The target was a DUF3052 domain-containing protein.

Target sequence: MADSTGLTLARRLGFRAGQVVMEIGYHDDVDQMLREDIENVTGQLMVDEEHRGWVDVVLLWHRQDDGDLADILADAIPPLADEGYVLILTPQPGREGHVARYAIVEALPATTLAQDPTELGDWTVLRLVGPRTKY

Starting minibinder sequence: SRLRSVEVKLPHAEVVEDRGGRLRVYLDIAAYIDVDGRVIEENYALKLIVKPEERERVIEEVLRGLAEYLRRRYQ

Predicted complex (target, then binder):
């Protein structure tokens, strides 16, 4: 059921029917309701890192101890289709594992922009654009 | 017609020396997207590492690329 705004959370984050979403960093702390909403909107299960082929969105759950973000992004971006994007989810400020906005900016590949964060329950969401953007 | 305009502005830029005579540039970018008279504001951040003589050109290319991306996204 949509909330009082008429759009589900996944639709507000830009998910659409038919998208292929690669999920990275799944653990038991993820927002399971968001995951269900995404899969309901896209109409299919998210794929993992063994997926071959293009993906429309990379959904990255990232905590301080998950490894080097620059390296993770370097591996996550190549399978993105044209106009594909990354959503990084990190714990809210003050929670264990939070990764600060400046650290995310430091880790970005060349020509990649981070949109200002949005709060989502126990998580902060940043959209990365431009990994396949033409100038 | 639904998209009327995309305007991209650069309210803040910070430039620091980096290694090898390069500059490390942090940009805060504000985009204003007019869809049927409703203006949406989106804010972006990035880091660039550039040669001093290329700084202005590369920044202009980033702003232009973002504007083109937003025109496609909101068309």
């Amino acid at each position: 059921m949509a909330d009082s705004t008429g759009l589900t959370l996944a639709r507000r984050l830009g998910f659409r029917a038919g998208q292929v979403v690669m999920e990275i960093g799944y653990h038991d702390d993820v927002d399971q309701m968001l995951r269900e909403d995404i899969e309901n909107v896209t109409g299919q299960l998210m794929v993992d890192e063994e997926h071959r082929g293009w993906v429309d969105v990379v959904l990255l759950w990232h905590r301080q101890d998950d490894g080097d973000l620059a390296d993770i992004l370097a591996d996550a971006i190549p399978p993105l289709a044209d106009e594909g994007y990354v959503l990084i989810l990190t714990p809210q400020p003050g929670r264990e594992g939070h990764v600060a906005r400046y650290a995310i900016v430091e880790a970005l590949p060349a020509t990649t922009l981070a949109q200002d964060p949005t709060e989502l329950g126990d998580w902060t969401v940043l959209r990365l654009v431009g990994p396949r953007t033409k100038y | 017609s639904r998209l009327r305009s995309v305007e991209v502005k650069l309210p803040h830029a910070e430039v620091v020396e980096d290694r090898g005579g390069r500059l490390r540039v942090y940009l805060d970018i504000a985009a204003y997207i007019d869809v049927d008279g409703r203006v949406i504001e989106e804010n972006y951040a990035l880091k660039l590492i550039v040669k001093p003589e290329e700084r202005e050109r590369v920044i202009e290319e980033v702003l232009r690329g973002l504007a083109e991306y937003l025109r496609r996204r909101y068309q």

All structures and binding effects described here were predicted by computation, and none was measured.

The first candidate made two mutations in the binder's helix, p.Glu61Ile and p.Glu68Ile. Glu61 had only grazed the target's Tyr135, and Glu68 had no lasting contact. With these changes, predicted affinity held steady. Neither isoleucine engaged the target, so the added hydrophobic surface apparently had nothing to rest against. A salt bridge from binder Arg72 to target Glu83 disappeared without evident cost. The starting design remained the reference, the design on which the next candidate was built and against which it was judged.

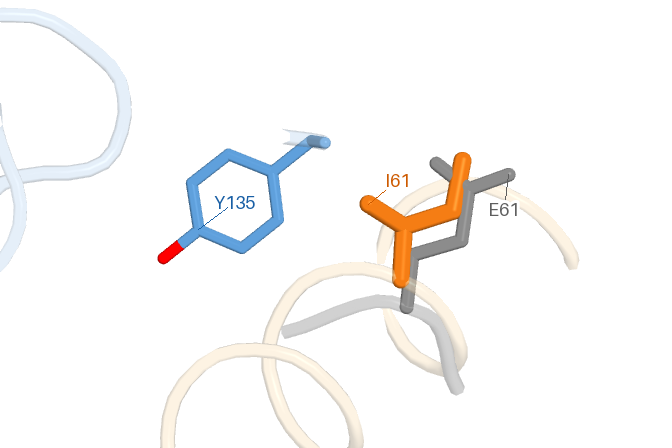
The p.Glu61Ile mutation near target Tyr135, with the old side chain in gray, the new one in orange and the target in blue. Dashes in these pictures mark polar contacts in a single prediction; the text follows the consensus of the predictions, so the two can differ.

The next candidate combined p.Glu42His in the third strand with p.Val62Glu and p.Gly65Tyr in the helix. The old residues had brushed the target: Glu42 at Gln115, Val62 at Leu113 and Tyr135, and Gly65 at Tyr135. Modelled in complex, this variant seemed a weaker binder. Yet His42 hydrogen-bonded to target Gln115, Glu62 paired with target Arg132, and Tyr65 lay against target Leu113 and Arg132. Those gains may have been outweighed by placing a charge near a leucine, or by binder Lys47 losing its packing against target Glu106.

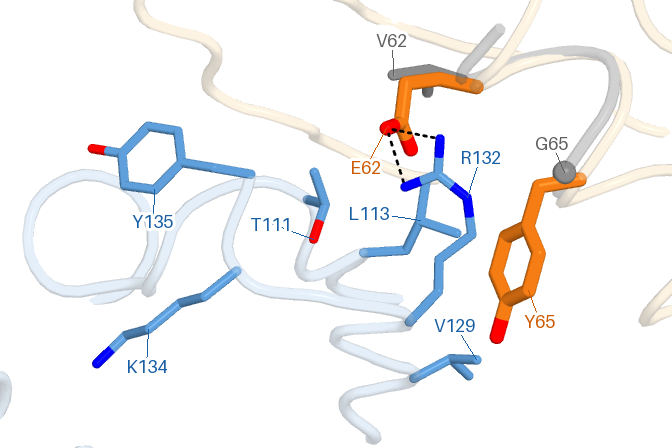
The p.Gly65Tyr and p.Val62Glu mutations with target Leu113, Arg132 and Tyr135.

The mutation p.Leu46Ala shortened a third-strand residue that had rested against target Leu113. Computationally, this candidate bound far more favorably than the reference, and took its place. Ala46 made only light contact with target Val105, Leu108, Thr112 and Leu113. Its neighbors, binder Asn43 and Ala45, formed backbone hydrogen bonds with target Asp116 and Ala114, so a plausible reading is that leucine had crowded this pairing and a methyl group let the strand settle.

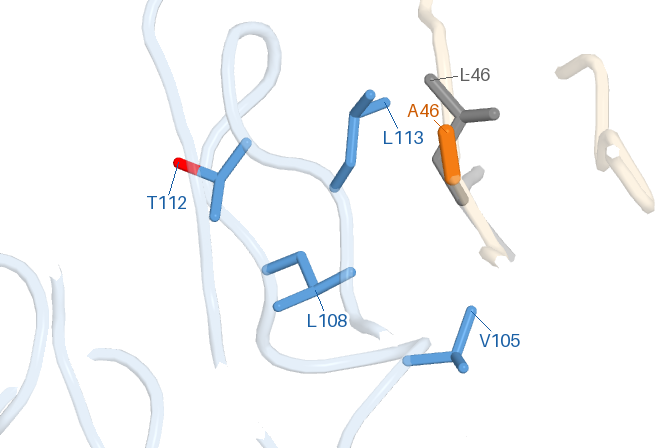
The p.Leu46Ala mutation among target Val105, Leu108, Thr112 and Leu113.

A candidate with p.Arg24Lys and p.Tyr69Ile was built from the new reference. Arg24, in the second strand, had no stable partner, while the helix residue Tyr69 had leaned on target Val129. It was predicted to be the stronger binder, and both mutations were kept. Lys24 formed a salt bridge with target Glu106, though binder Tyr26 stopped packing there, and Ile69 just reached target Val129 and Gly130. The new charge pair or the smaller helix residue could have helped, but their effects were not separated.

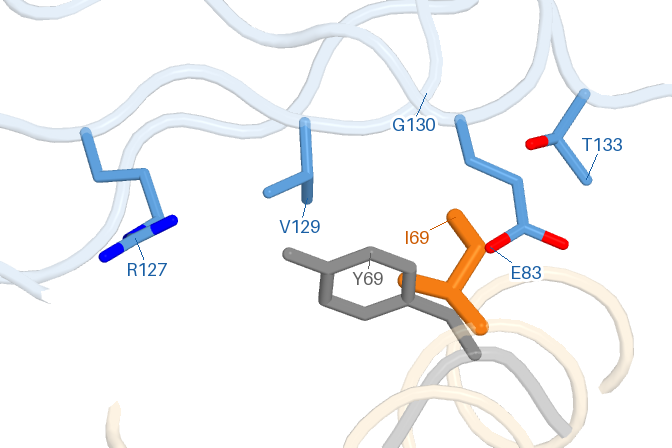
The p.Tyr69Ile mutation beside target Val129, Gly130 and Thr133.

The binder was next modified through p.Tyr26Phe, p.Lys47Phe and p.Arg55Lys. Tyr26, in the second strand, had hydrogen-bonded to target Glu106. Lys47, in the third, had packed against that glutamate and bonded to its backbone, while Arg55 in the helix had no partner. Predicted affinity fell sharply. Both phenylalanines met target Tyr102, and Phe47 also covered target Val105 and Glu106. Neither ring could donate a hydrogen bond, however, and the added packing probably failed to repay that loss.

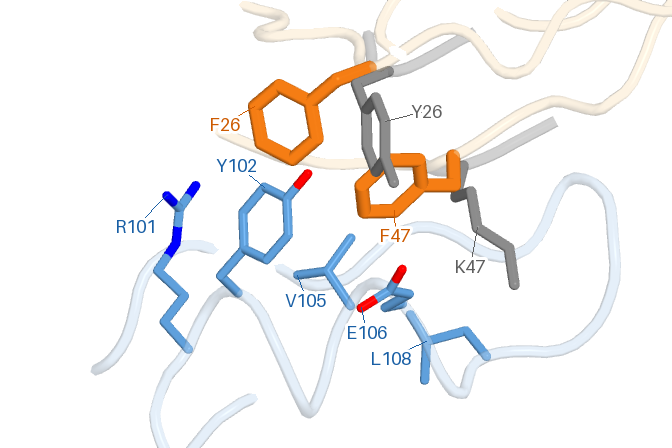
The p.Lys47Phe and p.Tyr26Phe mutations with target Tyr102, Val105 and Glu106.

Another candidate carried p.Ala46Tyr, p.Lys47Thr and p.Val62Met. Ala46 had sat lightly against target Leu113 and nearby residues, Lys47 had held the backbone of target Glu106, and Val62 had contacted target Leu113. In the model, this variant appeared a much weaker binder. It could not be placed reliably on the target, so its contacts were unknown. A bulky ring at position 46 and the loss of the lysine were both reasonable suspects.

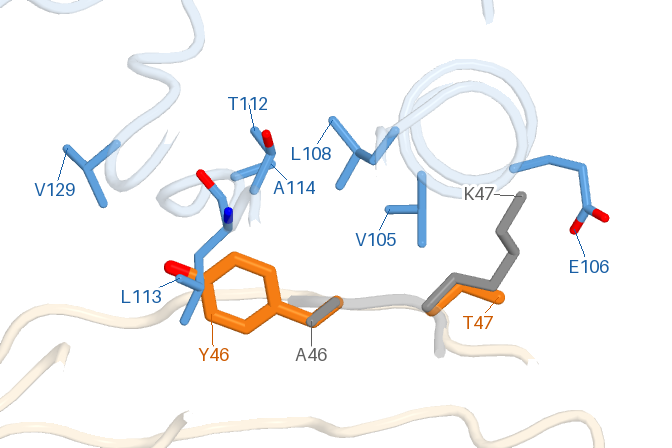
The p.Ala46Tyr and p.Lys47Thr mutations laid onto the reference's pose, near target Val105, Glu106 and Leu113.

The pair p.Asp18Gln and p.Lys47Phe changed a first-strand residue with no target partner and the lysine bonded to target Glu106. Computed binding compared very unfavorably with the reference. Gln18 stayed out of contact, while Phe47 again lay against target Tyr102, Val105 and Glu106. Binder Tyr26, although unchanged, lost its hydrogen bond to that glutamate, and binder Leu66 and Arg72 lost their hold on target Leu113 and Glu83, respectively. The shared phenylalanine was the likelier cause.

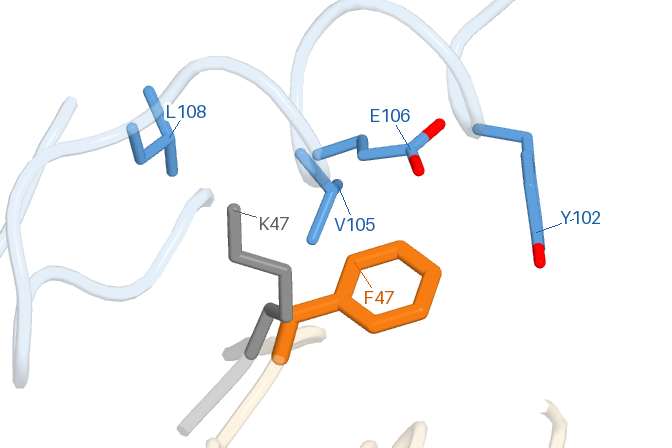
The p.Lys47Phe mutation with target Tyr102, Val105, Glu106 and Leu108.

A candidate with p.Lys47Phe alone was then built, replacing only the lysine that held target Glu106. It was predicted to be by far the weaker binder. The ring made the same contacts as before, and the links from binder Tyr26 to target Glu106 and from binder Leu66 to target Leu113 again vanished. This mutation was therefore enough to cause a large predicted loss, probably because the target's backbone carbonyl needed a donor that an aromatic ring could not supply.

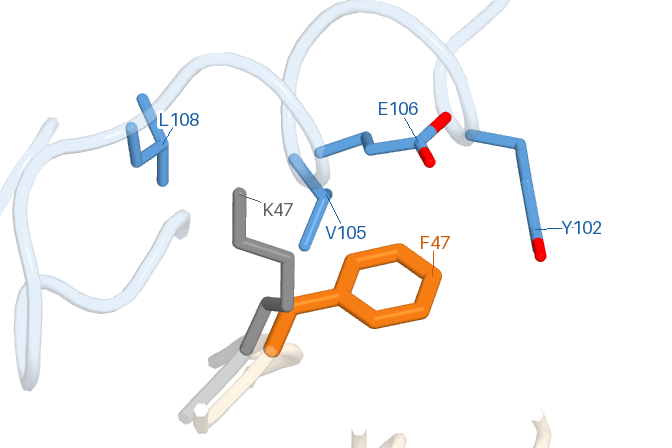
The lone p.Lys47Phe mutation beside target Tyr102, Val105 and Glu106.

The mutation p.Arg73Glu reversed the charge of a helix residue that had stood close to the similarly positive target Arg127. Predicted affinity stayed about level, and the reference was retained. Glu73 formed a salt bridge with that arginine, and binder Tyr44 gained a hydrogen bond to it. Exposed charge pairs often yield little because water already solvates both partners, which may be what happened here.

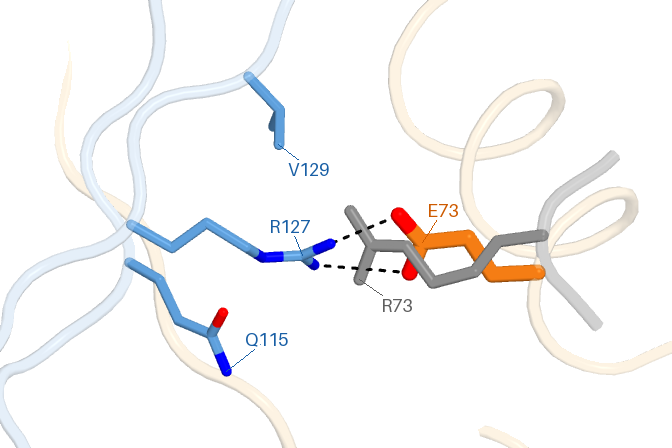
The p.Arg73Glu mutation with target Gln115, Arg127 and Val129.

Next came p.Lys47Leu, p.Arg64Glu and p.Ile69Thr. Lys47 had bonded to target Glu106; in the helix, Arg64 had no persistent contact and Ile69 had skimmed target Val129 and Gly130. Modelled with the target, the variant looked much weaker. Leu47 still packed against target Glu106, and Thr69 met target Val129, but the hydrogen bonds from binder positions 47 and 26 were gone. Packing alone again seemed a poor substitute for the lysine's amino group.

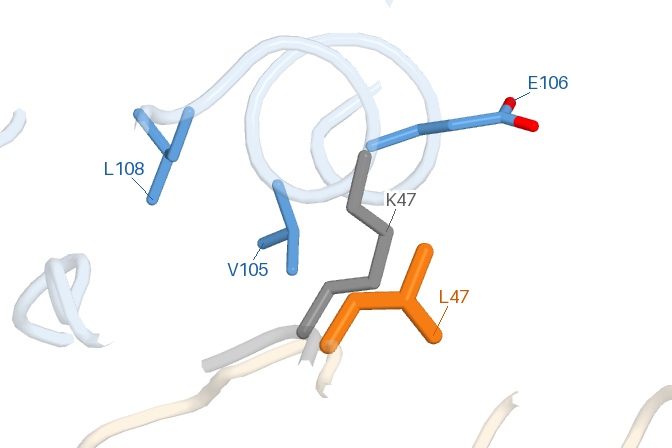
The p.Lys47Leu mutation with target Val105, Glu106 and Leu108.

The following candidate joined p.Lys47Leu to p.Val39Ile in the third strand and p.Glu56Asp in the helix. Of the old residues, only Lys47 had engaged the target, at Glu106. Computationally, it bound far less favorably than the reference. Leu47 kept the packing, Ile39 and Asp56 found no partners, and this time binder Tyr26 kept its hydrogen bond. That pointed toward the lysine's own bond as the important loss, although leucine was never tested alone.

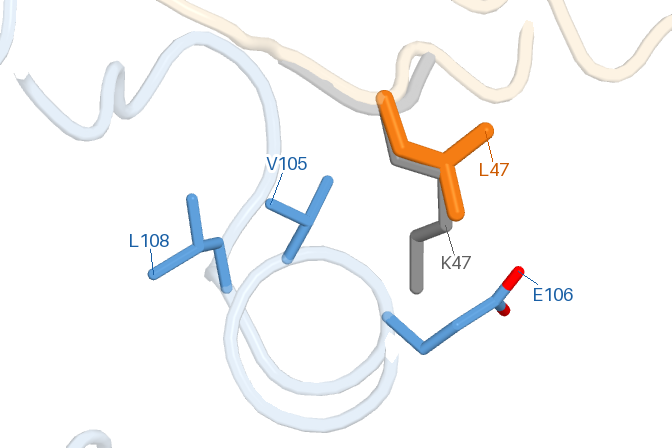
Target Val105, Glu106 and Leu108 around the p.Lys47Leu mutation.

A variant with p.Asp34Val, p.Ala45Val and p.Gly65Glu was made from the same reference. Asp34, in the second strand, had been unengaged. Ala45 had packed against target Val105 while pairing with the backbone of target Ala114, and Gly65 had grazed target Thr133. The variant was predicted to bind much more weakly. Val45 kept the backbone bond but lost the packing, Glu65 met target Pro131, and Val34 remained free. A branched side chain may have fitted poorly at position 45, though the glutamate could also have contributed.

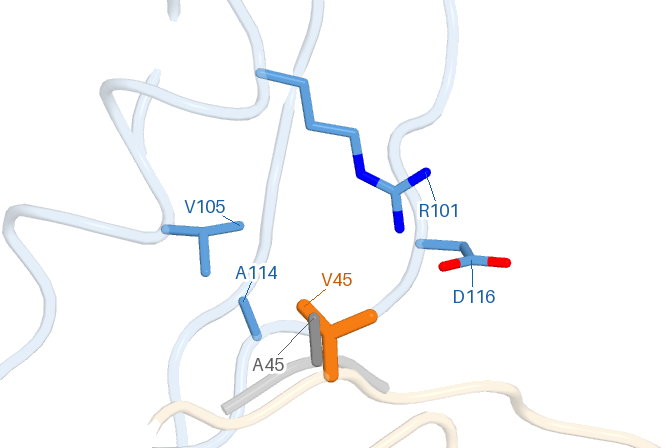
The p.Ala45Val mutation with target Arg101, Val105, Ala114 and Asp116.

Through p.Gly20Asp, the binder was altered at a loop position with no regular target contact. Its computed affinity hardly moved, and the mutation was not kept. The aspartate also found no partner, presumably lying too far from the interface to matter.

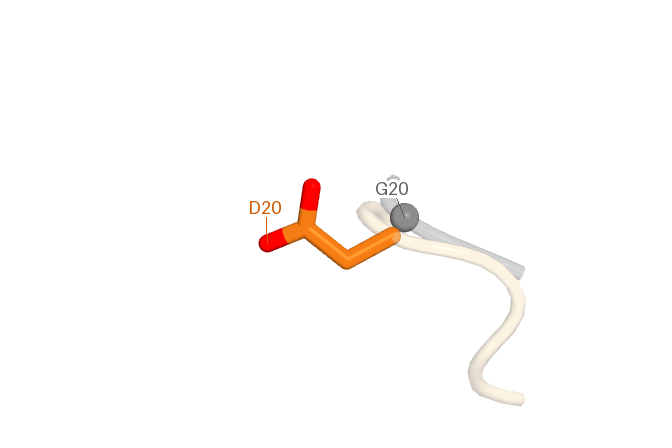
The p.Gly20Asp mutation, with no target residue near enough to be drawn.

The mutations p.Asn43Arg, p.Ala46Glu and p.Arg72Gln all fell at the interface. Asn43 had paired with the backbone of target Asp116, Ala46 had lightly met target Val105, Leu108, Thr112 and Leu113, and the helix residue Arg72 had bridged to target Glu83. The modelled variant seemed a far weaker binder. No dependable arrangement of the complex emerged. Forcing a carboxylate into the tight, largely nonpolar space at position 46 was a likely problem, but the other mutations could not be cleared.

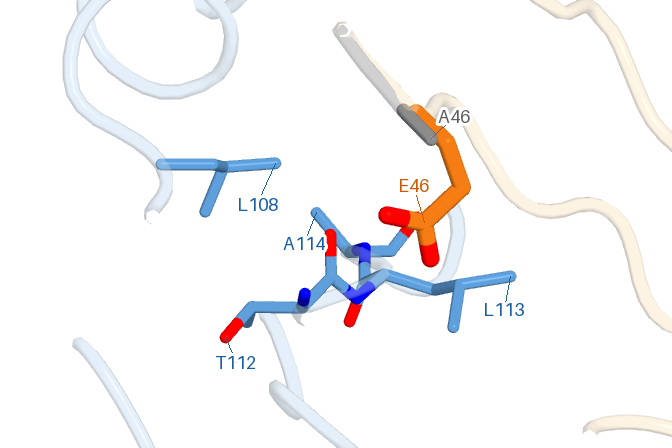
The p.Ala46Glu mutation laid onto the reference's pose, with target Leu108, Thr112, Leu113 and Ala114.

Another candidate brought p.Pro11Ala and p.Ala13Gln in the first strand together with p.Val62Leu in the helix. Only Val62 had touched the target, at Leu113. Its computed binding compared favorably with the reference, and all three mutations were carried forward. Leu62 reached both Thr111 and Leu113 of the target, while Ala11 and Gln13 made no lasting contact. Binder Ala46 gained packing against target Leu113 as binder Leu66 lost it, and binder Tyr26 again leaned on target Glu106. The longer leucine plausibly filled the interface better, though the strand mutations might have acted through the fold.

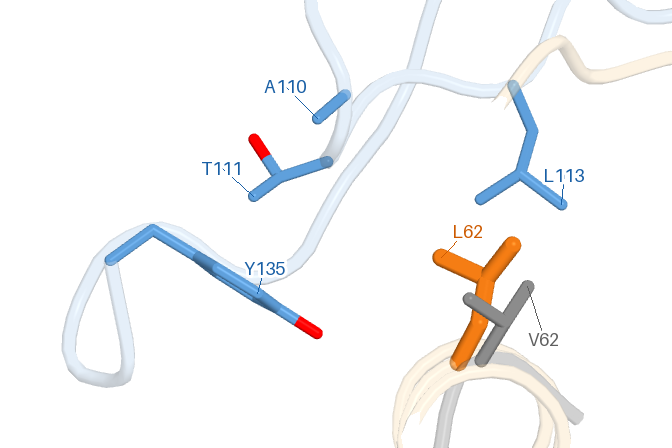
The p.Val62Leu mutation with target Ala110, Thr111, Leu113 and Tyr135.

The p.Asn43Lys candidate was built from this reference, replacing a residue that had packed against target Asp116 and bonded to its backbone. It was predicted to be neither stronger nor weaker, and was set aside. Lys43 preserved both interactions without adding a salt bridge. The position seemed to work mainly through its backbone, which the two amino acids share.

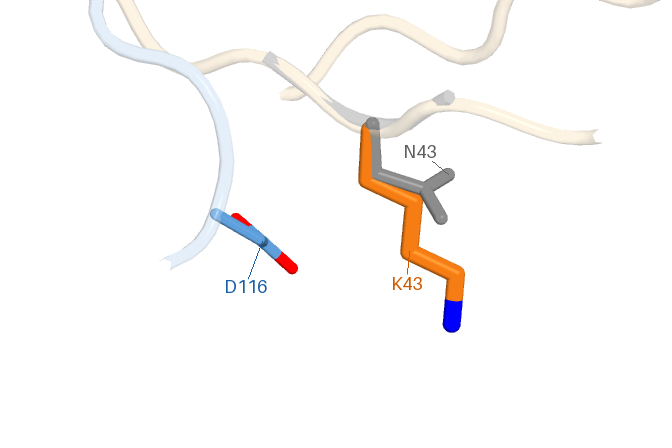
The p.Asn43Lys mutation beside target Asp116.

The binder then received p.Tyr26Arg and p.Glu42Thr. Tyr26 had both hydrogen-bonded to and rested on target Glu106, whereas Glu42 had scarcely reached target Gln115. Predicted affinity fell. Arg26 formed a salt bridge with target Glu106 and contacted target Val105, and Thr42 settled against target Gln115. These seemingly useful contacts did not explain the decline.

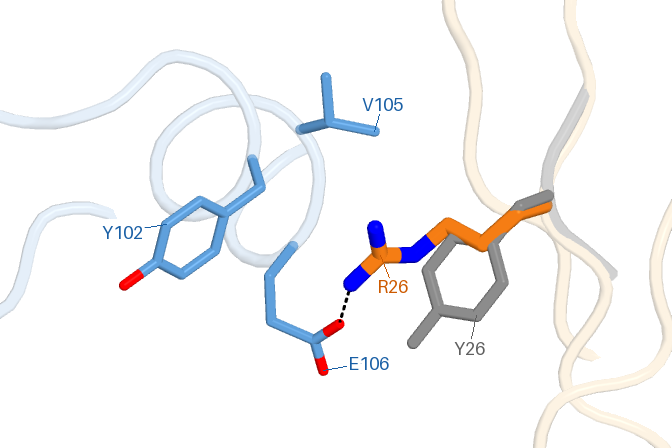
The p.Tyr26Arg mutation with target Tyr102, Val105 and Glu106.

A further candidate carried p.Tyr44Val, p.Ala45Met and p.Leu62Met. Tyr44, in the third strand, had spread across target Leu113, Ala114, Gln115 and Val129. Ala45 had engaged target Val105 and Ala114, and Leu62 had covered target Thr111 and Leu113. When modelled, this variant appeared to bind far more weakly. Its position on the target was too uncertain for contacts to be read. Removing the broad aromatic surface, or crowding the paired strands with methionine, could have been responsible.

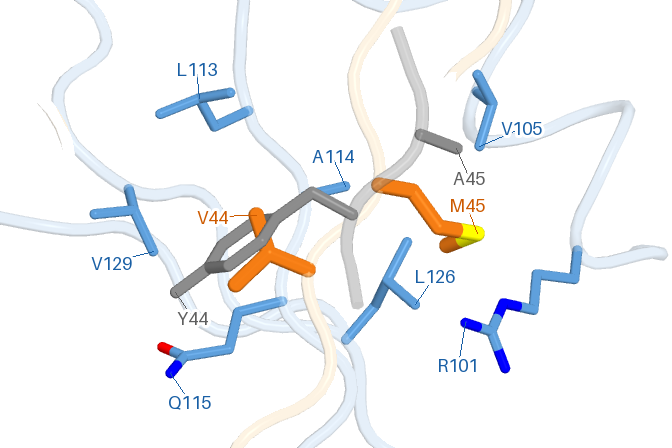
The p.Ala45Met and p.Tyr44Val mutations with target Val105, Leu113, Ala114, Gln115 and Val129.

The combination of p.Val39Ile, p.Leu62Val and p.Ile69Tyr altered an unengaged strand residue and restored two starting helix residues. Leu62 had contacted target Thr111 and Leu113, and Ile69 had lain against target Gly130. Computationally, it bound less favorably than the reference. Val62 kept only target Leu113, Tyr69 met target Val129 and Thr133, and Ile39 stayed free. Binder Leu66 regained its packing against target Leu113 as binder Ala46 lost it. The result supported the reference's helix residues without showing which mattered more.

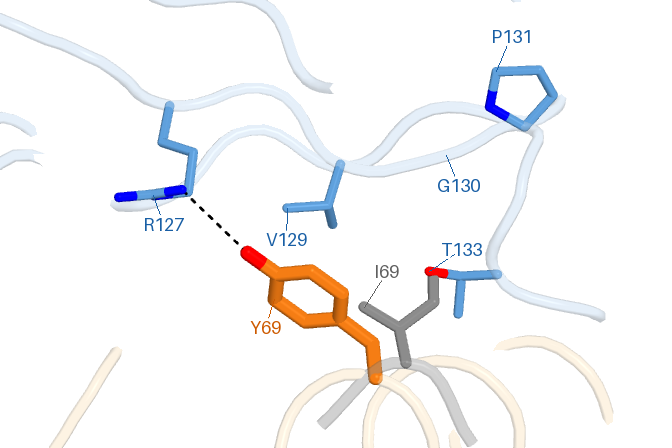
The p.Ile69Tyr mutation with target Val129, Gly130 and Thr133.

The best design overall was thus the reference carrying p.Pro11Ala, p.Ala13Gln, p.Arg24Lys, p.Leu46Ala, p.Val62Leu and p.Tyr69Ile. It was predicted to bind far better than the starting design, and its interface was modelled with confidence.

Final sequence: SRLRSVEVKLAHQEVVEDRGGRLKVYLDIAAYIDVDGRVIEENYAAKLIVKPEERERVIEELLRGLAEILRRRYQ

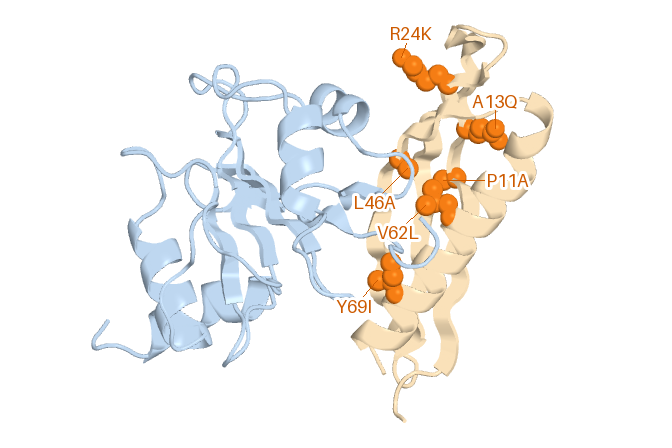
The whole final complex, with the target in pale blue, the binder in pale orange and the side chains that differ from the start as orange spheres.

The predictions favored a binder whose third strand paired with the target's backbone, through binder positions 43 and 45 opposite target Asp116 and Ala114. Along that strand, position 43 accepted asparagine or lysine, while the best design held a broad tyrosine at 44 and small alanines at 45 and 46. The clearest evidence, from single mutations, favored alanine over leucine at 46 and lysine over phenylalanine at 47. Target Glu106 served as the polar anchor, receiving hydrogen bonds from binder Lys47 and Tyr26 and a salt bridge from binder Lys24. On the binder's helix, the favored combination was aliphatic, with leucine at 62 against target Thr111 and Leu113, and isoleucine at 69 against target Gly130.

The predictions disfavored every candidate that replaced binder Lys47, Tyr26 or Tyr44, or enlarged binder Ala45 or Ala46, although most of these carried other mutations too. A new salt bridge to target Arg127 brought no clear predicted gain. Added contacts seemed to count for less than keeping the paired strand uncrowded and the hydrogen bonds to target Glu106 intact.